# Side-chain substitutions in a minibinder against ATPase P

The starting design was a 69-residue minibinder that sat against ATPase P from Desulfarculaceae using a helix and the edge of a β-sheet. The target sequence may represent just one domain of that protein.

Target: MPLVVEVPGWRRLELGHLVLDLNGTLALDGALISGVDALVRSLGERLACHLVTADTFGTAKDLFGPSVRVARITSGREGEQKRDIVEALGAQGVVALGNGANDALMLAAAALGIAVLGPEGAAPAALTAADVVCAGPLEALGLLTNPDRLRATLRR

Starting binder: SKIRRLFRKALLRLAAALLKNKDNEGRYLAVRIKRFREEDGFIIVELSAISNDGETVEFYARIPISEIN

Structure prediction before any mutation:
Amino acid sequence: MPLVVEVPGWRRLELGHLVLDLNGTLALDGALISGVDALVRSLGERLACHLVTADTFGTAKDLFGPSVRVARITSGREGEQKRDIVEALGAQGVVALGNGANDALMLAAAALGIAVLGPEGAAPAALTAADVVCAGPLEALGLLTNPDRLRATLRR
Amino acid sequence: SKIRRLFRKALLRLAAALLKNKDNEGRYLAVRIKRFREEDGFIIVELSAISNDGETVEFYARIPISEIN
């Protein structure tokens, strides 16, 4: 069932997909930030979750188990590839999380773009492309599990 | 352009001050940019921040462009 949030003065969000950048967004120095896996698994009961990564060694599928699909990208033009994944899923049904300059296009394209200003920081381009900036991945995922907070953040 | 780059830097500083500064650590979960503009040598930014108890707080920042570079 999609996550439906009526946002006064802005739009009705009908989110069916969660698109996740890994490095810098959900992970610090290559390790998932504590608590992220539980929240992503919980959201996977309601949203189709996609991890966007180069996944050079094929290990991304092990981070969250079967609850998360891996959307593989190649080096070069990564931002465009991430945006294309969002568009292919139907951008109006997508919430995207990212922190880097190569996330700006997908954050702008998604119905809800969330920039994560976590321990590795965030690119200025991601901040301006996003609809909201969160203090970390737990805070960003927490907005999706607490629709009243999301509504309060986004209302116009 | 140049104004967009300055705005991006201003937003990073403001977001970091609200979300990551030790005096505010854990107080705010997220910020949303409501409005921004350049006016008379300043970058004007209106923000709303979500506190850890779910209430919103409005912020207004007027930053000299000279302090952003």
């Amino acid at each position: 069932m999609p996550l439906v949030v009526e946002v006064p003065g802005w739009r009705r969000l009908e989110l069916g997909h969660l698109v996740l950048d890994l490095n810098g967004t959900l992970a610090l120095d290559g390790a998932l930030i504590s608590g992220v896996d539980a929240l992503v698994r919980s959201l996977g009961e309601r949203l189709a979750c996609h991890l966007v990564t180069a996944d050079t060694f094929g290990t991304a599928k092990d981070l969250f188990g079967p609850s998360v699909r891996v959307a593989r990208i190649t080096s070069g033009r990564e931002g465009e590839q991430k945006r294309d994944i969002v568009e292919a899923l139907g951008a109006q049904g997508v919430v995207a999380l990212g922190n880097g300059a190569n996330d700006a296009l997908m954050l702008a394209a998604a119905a809800l773009g969330i920039a994560v200003l976590g321990p590795e920081g965030a690119a200025p381009a991601a901040l301006t492309a996003a609809d909201v900036v969160c203090a970390g991945p737990l805070e960003a995922l927490g907005l999706l599990t607490n629709p009243d907070r999301l509504r309060a953040t986004l209302r116009r | 352009s140049k104004i967009r780059r300055l705005f991006r830097k201003a937003l990073l500083r403001l977001a970091a001050a609200l979300l990551k500064n030790k005096d505010n650590e854990g107080r705010y979960l997220a910020v949303r940019i409501k409005r921004f503009r350049e006016e008379d040598g300043f970058i004007i930014v209106e923000l709303s921040a979500i506190s850890n108890d779910g209430e919103t707080v409005e912020f207004y920042a007027r930053i000299p462009i000279s302090e952003i570079n």

All complex structures here were predicted, and effects on binding were judged by scoring those models, with nothing measured.

On the binder's helix, Arg8 and Leu12 covered a target helix around Pro124, Leu127 and Thr128, while Leu19 lay over Val133, Cys134 and Ala135, and Lys20 reached Leu117. The binder's first strand paired with the target through backbone hydrogen bonds, Leu29 to Ala135 and Val31 to Val133. Arg32 and Thr56 met the target's C-terminal stretch.

Throughout, residues numbered above 100 are the target's and the rest are the binder's. Each candidate was built on the template, meaning the best design so far, and compared with it.

## Glutamine at 8

Glutamine in place of Arg8 was superior by the score. Arginine had lain against Pro124, Ala125 and Thr128 and hydrogen-bonded to Thr128. Glutamine kept the packing on Pro124 and Thr128 without that bond. A shorter, neutral side chain may suit this uncharged patch, though the contacts alone did not explain the gain. This candidate became the template.

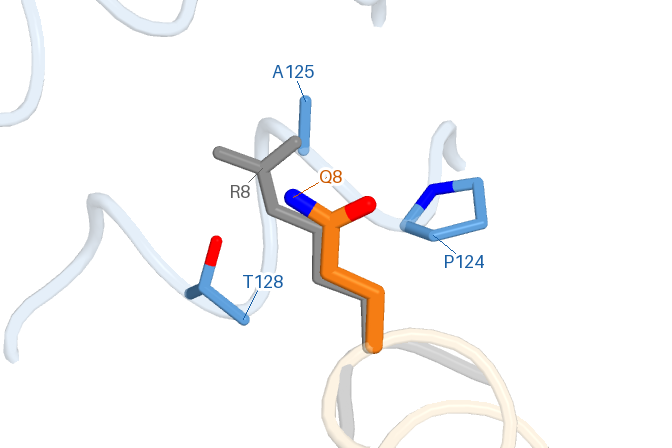
Glutamine in place of Arg8 near Pro124, Ala125 and Thr128, with the old side chain gray, the new one orange and target residues blue. Each close-up shows one of several predicted models, with close polar atoms joined by dashes; the text goes by what most predictions agree on, which may be fewer bonds.

## Glutamate at 11, glycine at 30, serine at 32

Glutamate in place of Leu11, glycine in place of Ala30 and serine in place of Arg32 were together far inferior by the score. No reliable binding arrangement emerged. Ala30 had rested on Cys134, and Arg32 had bonded to the backbone of Thr153 and Arg155. Glycine could have loosened the pairing strand, but any of the three might have been responsible.

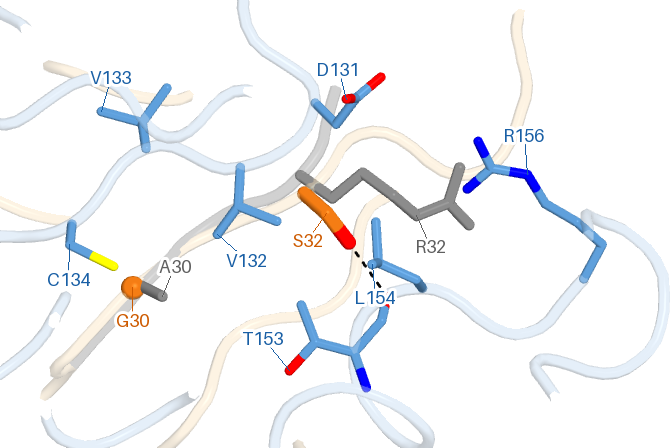
Serine in place of Arg32 and glycine in place of Ala30, with Val132, Cys134, Thr153 and Arg156.

## Tryptophan at 8, leucine at 15, glutamine at 29

A candidate with tryptophan in place of Gln8, leucine in place of Ala15 and glutamine in place of Leu29 was predicted to diminish binding sharply. Both enlarged helix residues reached Leu127, while Leu12 lost its hold on Pro124 and Leu127. Gln29 only grazed the target and lacked the backbone bond to Ala135. The added bulk may have displaced existing contacts.

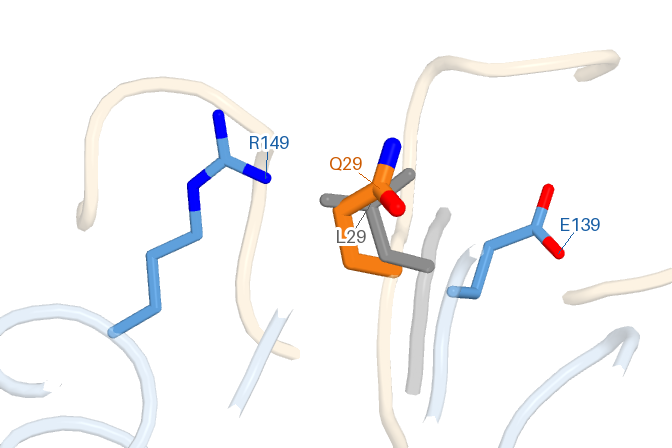
Glutamine in place of Leu29, beside Glu139 and Arg149.

## Glutamate at 12

Glutamate in place of Leu12 was far inferior by the score. Leucine had spanned Pro124 and Leu127, whereas glutamate held only Leu127. Neither target side chain can compensate a carboxylate for the water it gives up, so this helix position probably needed to stay hydrophobic.

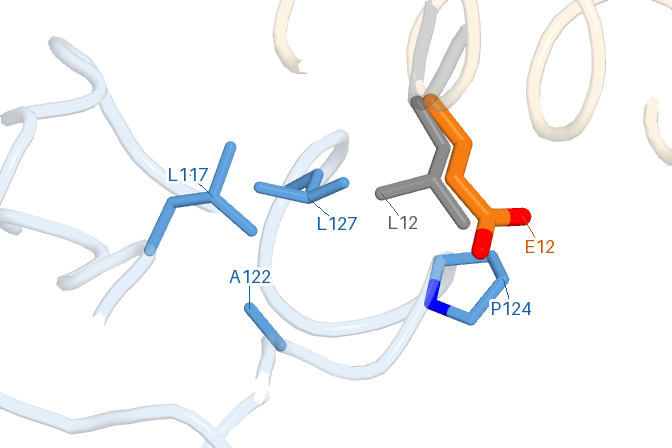
Glutamate in place of Leu12, among Leu117, Ala122, Pro124 and Leu127.

## Asparagine at 20, leucine at 33, valine at 50

Asparagine in place of Lys20, leucine in place of Ile33 and valine in place of Ile50 made an inferior candidate by the score. Asn20 kept a bond to the Leu117 backbone but lost lysine's packing there and its bond to Ala135. Leu33 had no consistent contact, and position 50, on the second strand, shifted from Arg149 to Thr153. New packing by Phe7, Leu11 and Leu12 apparently did not compensate.

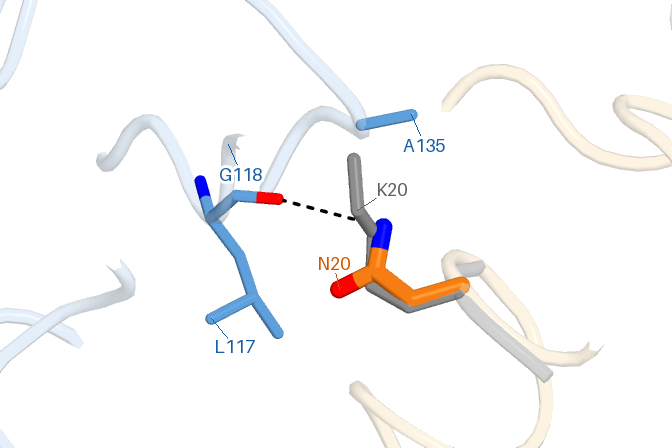
Asparagine in place of Lys20, near Leu117, Gly118 and Ala135.

## Isoleucine at 32

Isoleucine in place of Arg32 was predicted to diminish binding. It removed a positive charge from beside Arg156 and packed against Val132, Thr153 and Leu154, but could not replace arginine's hydrogen bonds to the backbone of Thr153 and Arg155. A long hydrogen-bond donor seemed worth more here than relief from the like charge.

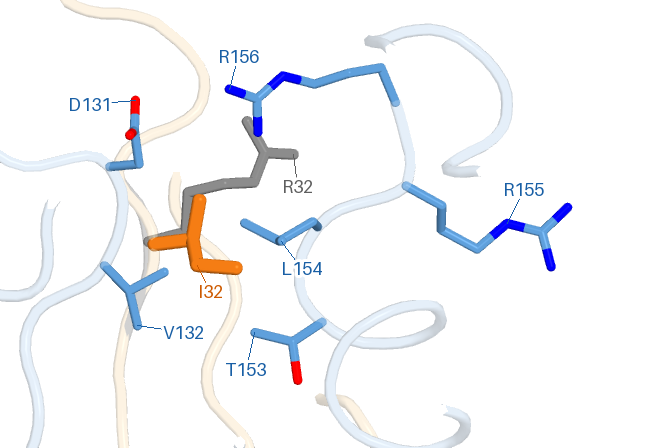
Isoleucine in place of Arg32, with Val132, Thr153, Leu154, Arg155 and Arg156.

## Glutamine at 11

With glutamine in place of Leu11, the candidate was far inferior by the score. Leucine had only brushed Leu127 and Thr128, while glutamine packed on Leu127 and hydrogen-bonded to its backbone and to Thr128. Those added contacts did not explain the result. Possibly a partly buried amide cost more than its bonds returned.

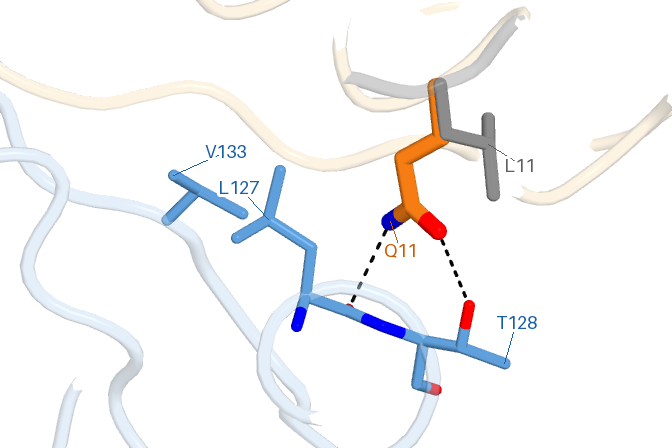
Glutamine in place of Leu11, next to Leu127, Thr128 and Val133.

## Tyrosine at 29, phenylalanine at 30, aspartate at 32

Tyrosine in place of Leu29, phenylalanine in place of Ala30 and aspartate in place of Arg32 were predicted to diminish binding severely. The binder no longer docked convincingly. All three lay on the strand that had paired with the target. Two rings may have crowded that edge, and aspartate could not donate arginine's hydrogen bonds, but the effects were inseparable.

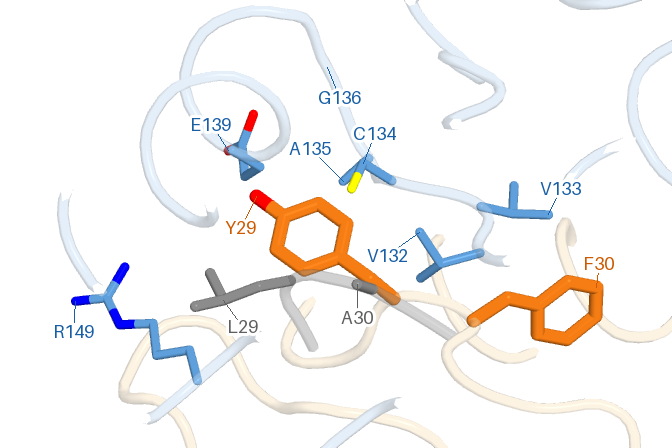
Tyrosine in place of Leu29 and phenylalanine in place of Ala30, overlaid on the template's pose near Val133, Cys134, Ala135, Glu139 and Arg149.

## Lysine at 29

Lysine in place of Leu29 proved far inferior by the score. The backbone bond to Ala135 and the packing on Glu139 survived, but leucine's packing on Arg149 gave way to two positive charges close together. Leu19, Val31 and Ile50 each lost a contact too. Repulsion from Arg149 and the loss of a compact hydrophobic group probably outweighed any attraction to Glu139.

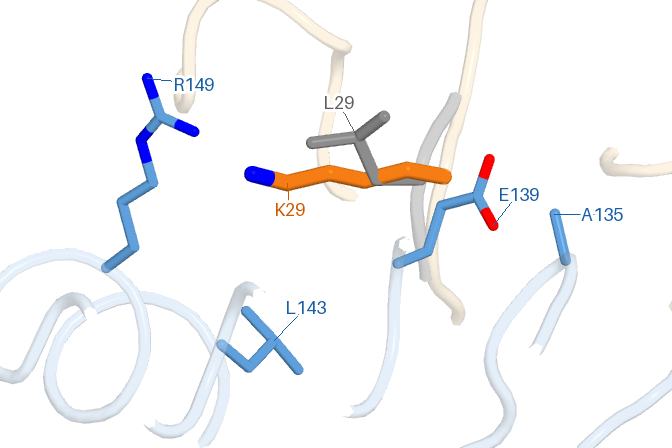
Lysine in place of Leu29, among Ala135, Glu139, Leu143 and Arg149.

## Isoleucine at 15, asparagine at 33, glycine at 50

The combination of isoleucine in place of Ala15, asparagine in place of Ile33 and glycine in place of Ile50 was far inferior by the score. Its placement on the target was uncertain. Ala15 and Ile33 had made only glancing contacts, and Ile50 had leaned on Arg149. Removing two isoleucines from the sheet might have weakened the binder's own fold.

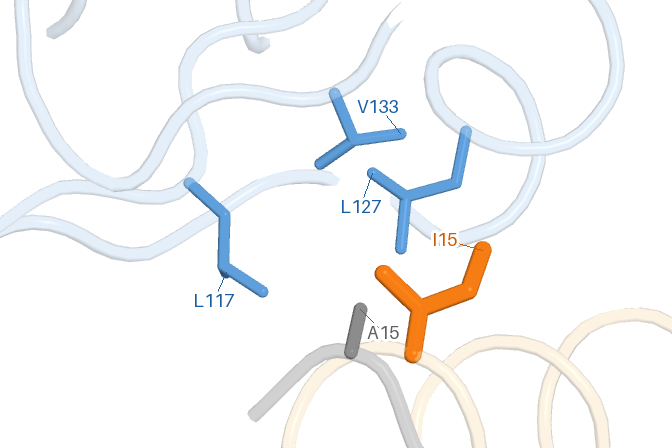
Isoleucine in place of Ala15, facing Leu117, Leu127 and Val133.

## Valine at 11, alanine at 52, arginine at 56

Valine in place of Leu11, alanine in place of Asn52 and arginine in place of Thr56 were jointly predicted to boost binding. Val11 settled against Leu127 and Thr128, which leucine had only brushed. On the third strand, threonine's marginal contact became arginine's hydrogen bonds to the backbone of Ala152 and Arg155, despite the latter's like charge. Loop position 52 had no regular contact before or after, and Arg32 lost its bond to Thr153. Val11 and Arg56 were both plausible contributors, and all three substitutions entered the template.

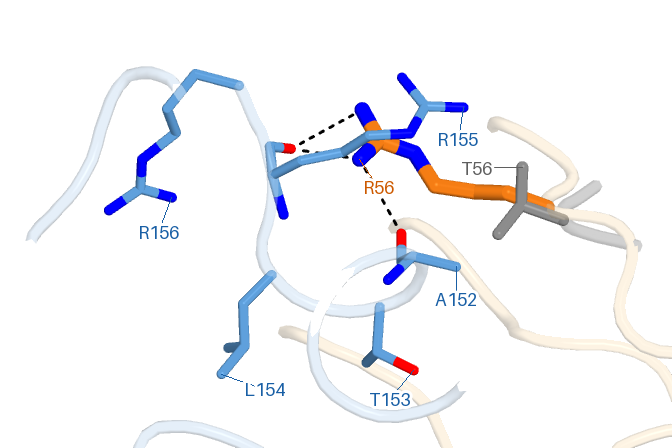
Arginine in place of Thr56, alongside the target stretch from Ala152 to Arg156.

## Asparagine at 8, phenylalanine at 16, tryptophan at 20

Asparagine in place of Gln8, phenylalanine in place of Ala16 and tryptophan in place of Lys20 gave a far inferior candidate by the score. Asn8 held Pro124 but fell short of Ala125 and Thr128. Phe16 merely skimmed Leu117, as alanine had. Trp20 lay against Leu117 and Gly118 but lost the bond to Ala135, and Ala30 left Cys134. The rings seemed to buy little for their size.

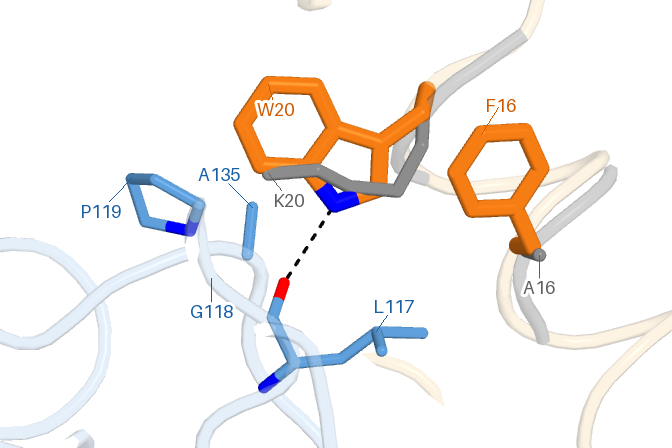
Tryptophan in place of Lys20 and phenylalanine in place of Ala16, near Leu117, Gly118, Pro119 and Ala135.

## Tyrosine at 16, asparagine at 20, tryptophan at 29

Tyrosine in place of Ala16, asparagine in place of Lys20 and tryptophan in place of Leu29 were predicted to diminish binding greatly. Tyr16 gained nothing over alanine, and Trp29 reproduced leucine's contacts with Ala135, Glu139 and Arg149. The clearest loss was at position 20, which let go of Leu117 and Ala135, although poorly fitting rings could also have mattered.

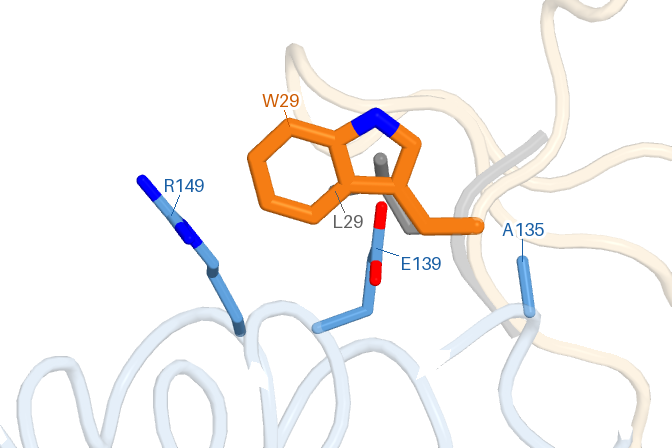
Tryptophan in place of Leu29, beside Ala135, Glu139 and Arg149.

## Leucine at 15, asparagine at 16, proline at 19

Leucine in place of Ala15, asparagine in place of Ala16 and proline in place of Leu19 left the design far inferior by the score. No dependable complex was predicted. Leu19 had covered Val133, Cys134 and Ala135, while both alanines had been near Leu117. Proline lacks the backbone NH that a helix relies on, making it a likely but unproven cause.

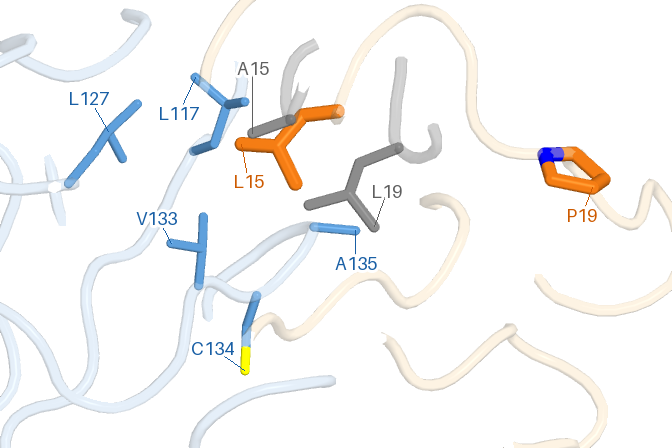
Proline in place of Leu19 and leucine in place of Ala15, superimposed on the template's pose with Leu117, Leu127, Val133, Cys134 and Ala135.

## Arginine at 9, phenylalanine at 19, leucine at 31

Arginine in place of Lys9, phenylalanine in place of Leu19 and leucine in place of Val31 were together superior by the score. Phe19 kept leucine's contacts with Val133, Cys134 and Ala135 and added Leu117, suggesting fuller coverage of this nonpolar surface. Leu31 preserved the backbone pairing and packing with Val133, Arg9 just reached Pro124, and Arg32 regained its bond to Thr153. The gain belonged to the set, which became the template.

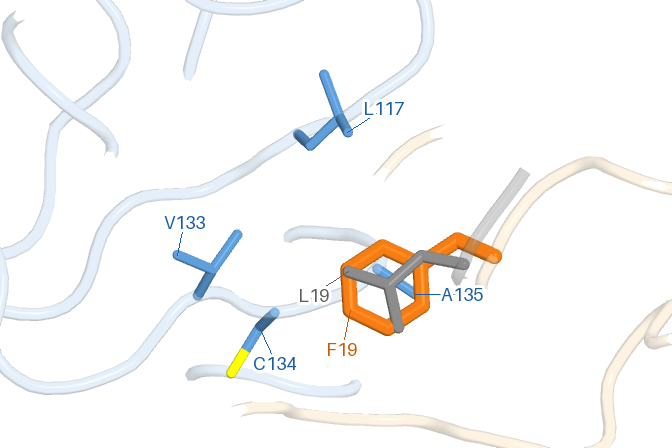
Phenylalanine in place of Leu19, with Leu117, Val133, Cys134 and Ala135.

## Alanine at 50

Alanine in place of Ile50 was predicted to diminish binding. Isoleucine had rested on Ala152 in this template, whereas alanine met Thr153. At the other end of the site, Lys20 lost its bond to Leu117. A methyl group probably filled the space poorly and let the binder shift.

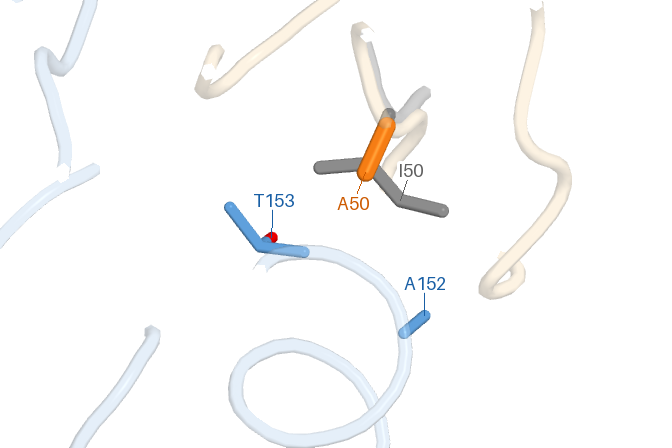
Alanine in place of Ile50, near Ala152 and Thr153.

## Valine at 19

Valine in place of Phe19 was inferior by the score. It retained Leu117 and Ala135 but not Val133 or Cys134. Leu31 also lost its packing on Val133, and Lys20 traded its two backbone partners for Gly118. With only one substitution made, this supported a need for a large hydrophobic side chain at 19.

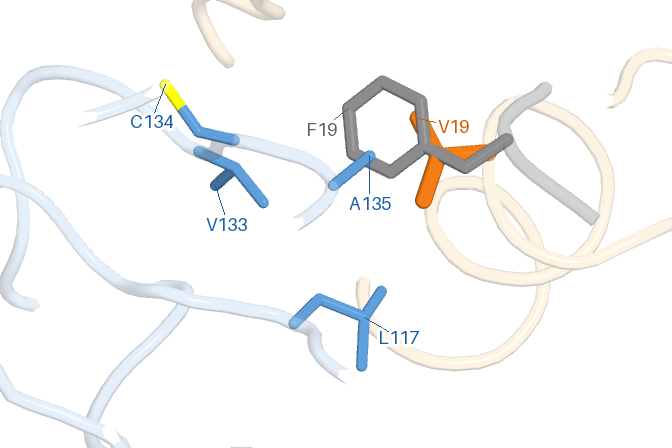
Valine in place of Phe19, facing Leu117, Val133, Cys134 and Ala135.

## Alanine at 14, leucine at 54, arginine at 60

Alanine in place of Leu14, leucine in place of Gly54 and arginine in place of Tyr60 were predicted to boost binding. Leu54, on the third strand, packed against Asp148 and Arg149, where glycine had made no lasting contact. Positions 14 and 60 stayed off the interface. Ile33 gained Leu127, while Lys20 lost both hydrogen bonds and Arg32 lost the one to Thr153. Leucine covering the carbon portions of those charged side chains was a plausible reason, though not isolated. All three were carried forward.

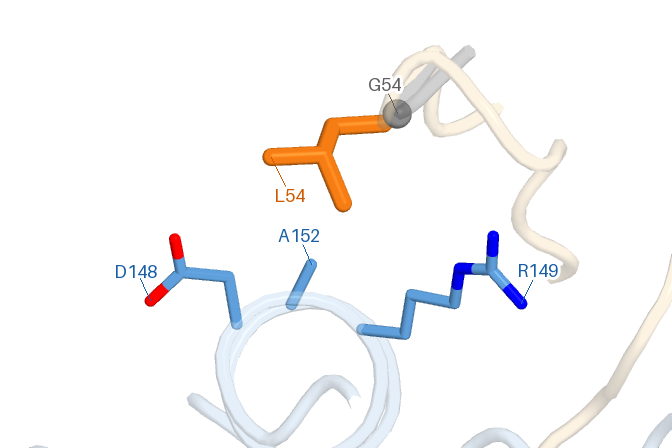
Leucine in place of Gly54, with Asp148, Arg149 and Ala152.

## Glycine at 8, lysine at 12, lysine at 30

Glycine in place of Gln8, lysine in place of Leu12 and lysine in place of Ala30 were far inferior by the score. The model could not place the binder with confidence. Gln8 had covered Pro124, Ala125 and Thr128; Leu12 had met Leu117, Pro124 and Leu127; and Ala30 had touched Leu143. Removing one side chain and putting two charges against hydrophobic surfaces probably undermined both helix and strand contacts.

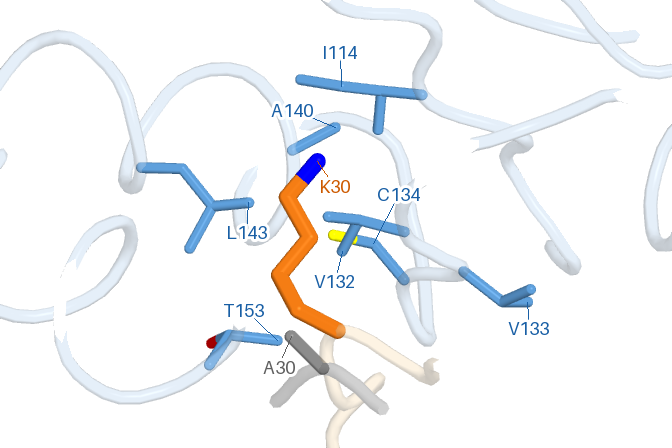
Lysine in place of Ala30, laid onto the template's pose near Val132, Cys134, Leu143 and Thr153.

## What the predictions favor for this target

The best design was the candidate that added Ala14, Leu54 and Arg60 to the inherited Gln8, Arg9, Val11, Phe19, Leu31, Ala52 and Arg56. It was far superior to the start by the score, with a confidently predicted interface.

Final binder: SKIRRLFQRAVLRAAAALFKNKDNEGRYLALRIKRFREEDGFIIVELSAISADLERVEFRARIPISEIN

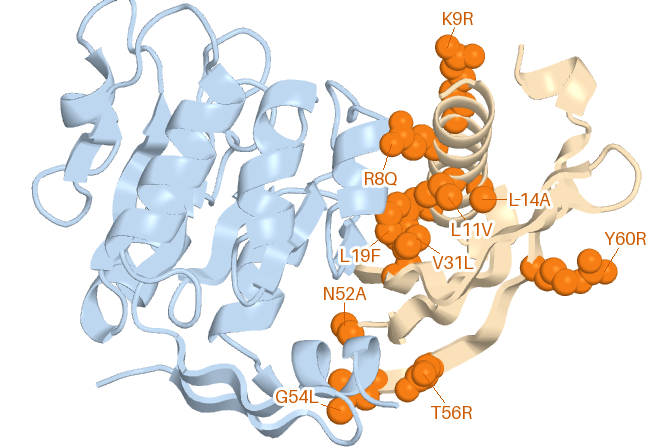
The whole final complex, with the target pale blue, the binder pale orange and side chains that differ from the start as orange spheres.

On the binder's helix, the predictions favored nonpolar coverage of Leu117, Pro124, Leu127 and Val133: valine at 11, leucine at 12 and a large hydrophobic residue such as phenylalanine at 19. Glutamine was preferred to arginine at 8.

The first strand did best when it paired with Ala135 and Val133 through Leu29 and Leu31, with a small alanine between them and Ile33 against Leu127. Near the target's C-terminus, the favored designs had Ile50 and Leu54 for packing, plus arginines at 32 and 56. Arg32 kept its packing in the final model, while Arg56 supplied hydrogen bonds to the target backbone.

Single substitutions argued against glutamine at 11, glutamate at 12, lysine at 29, isoleucine at 32 and shrinking 19 or 50. Enlarging 15, 16 or 30 and replacing Lys20 also fared poorly, but only in combinations, so those cautions are less certain. Extra hydrogen bonds did not ensure stronger predicted binding, and polar groups were best kept off the hydrophobic patches.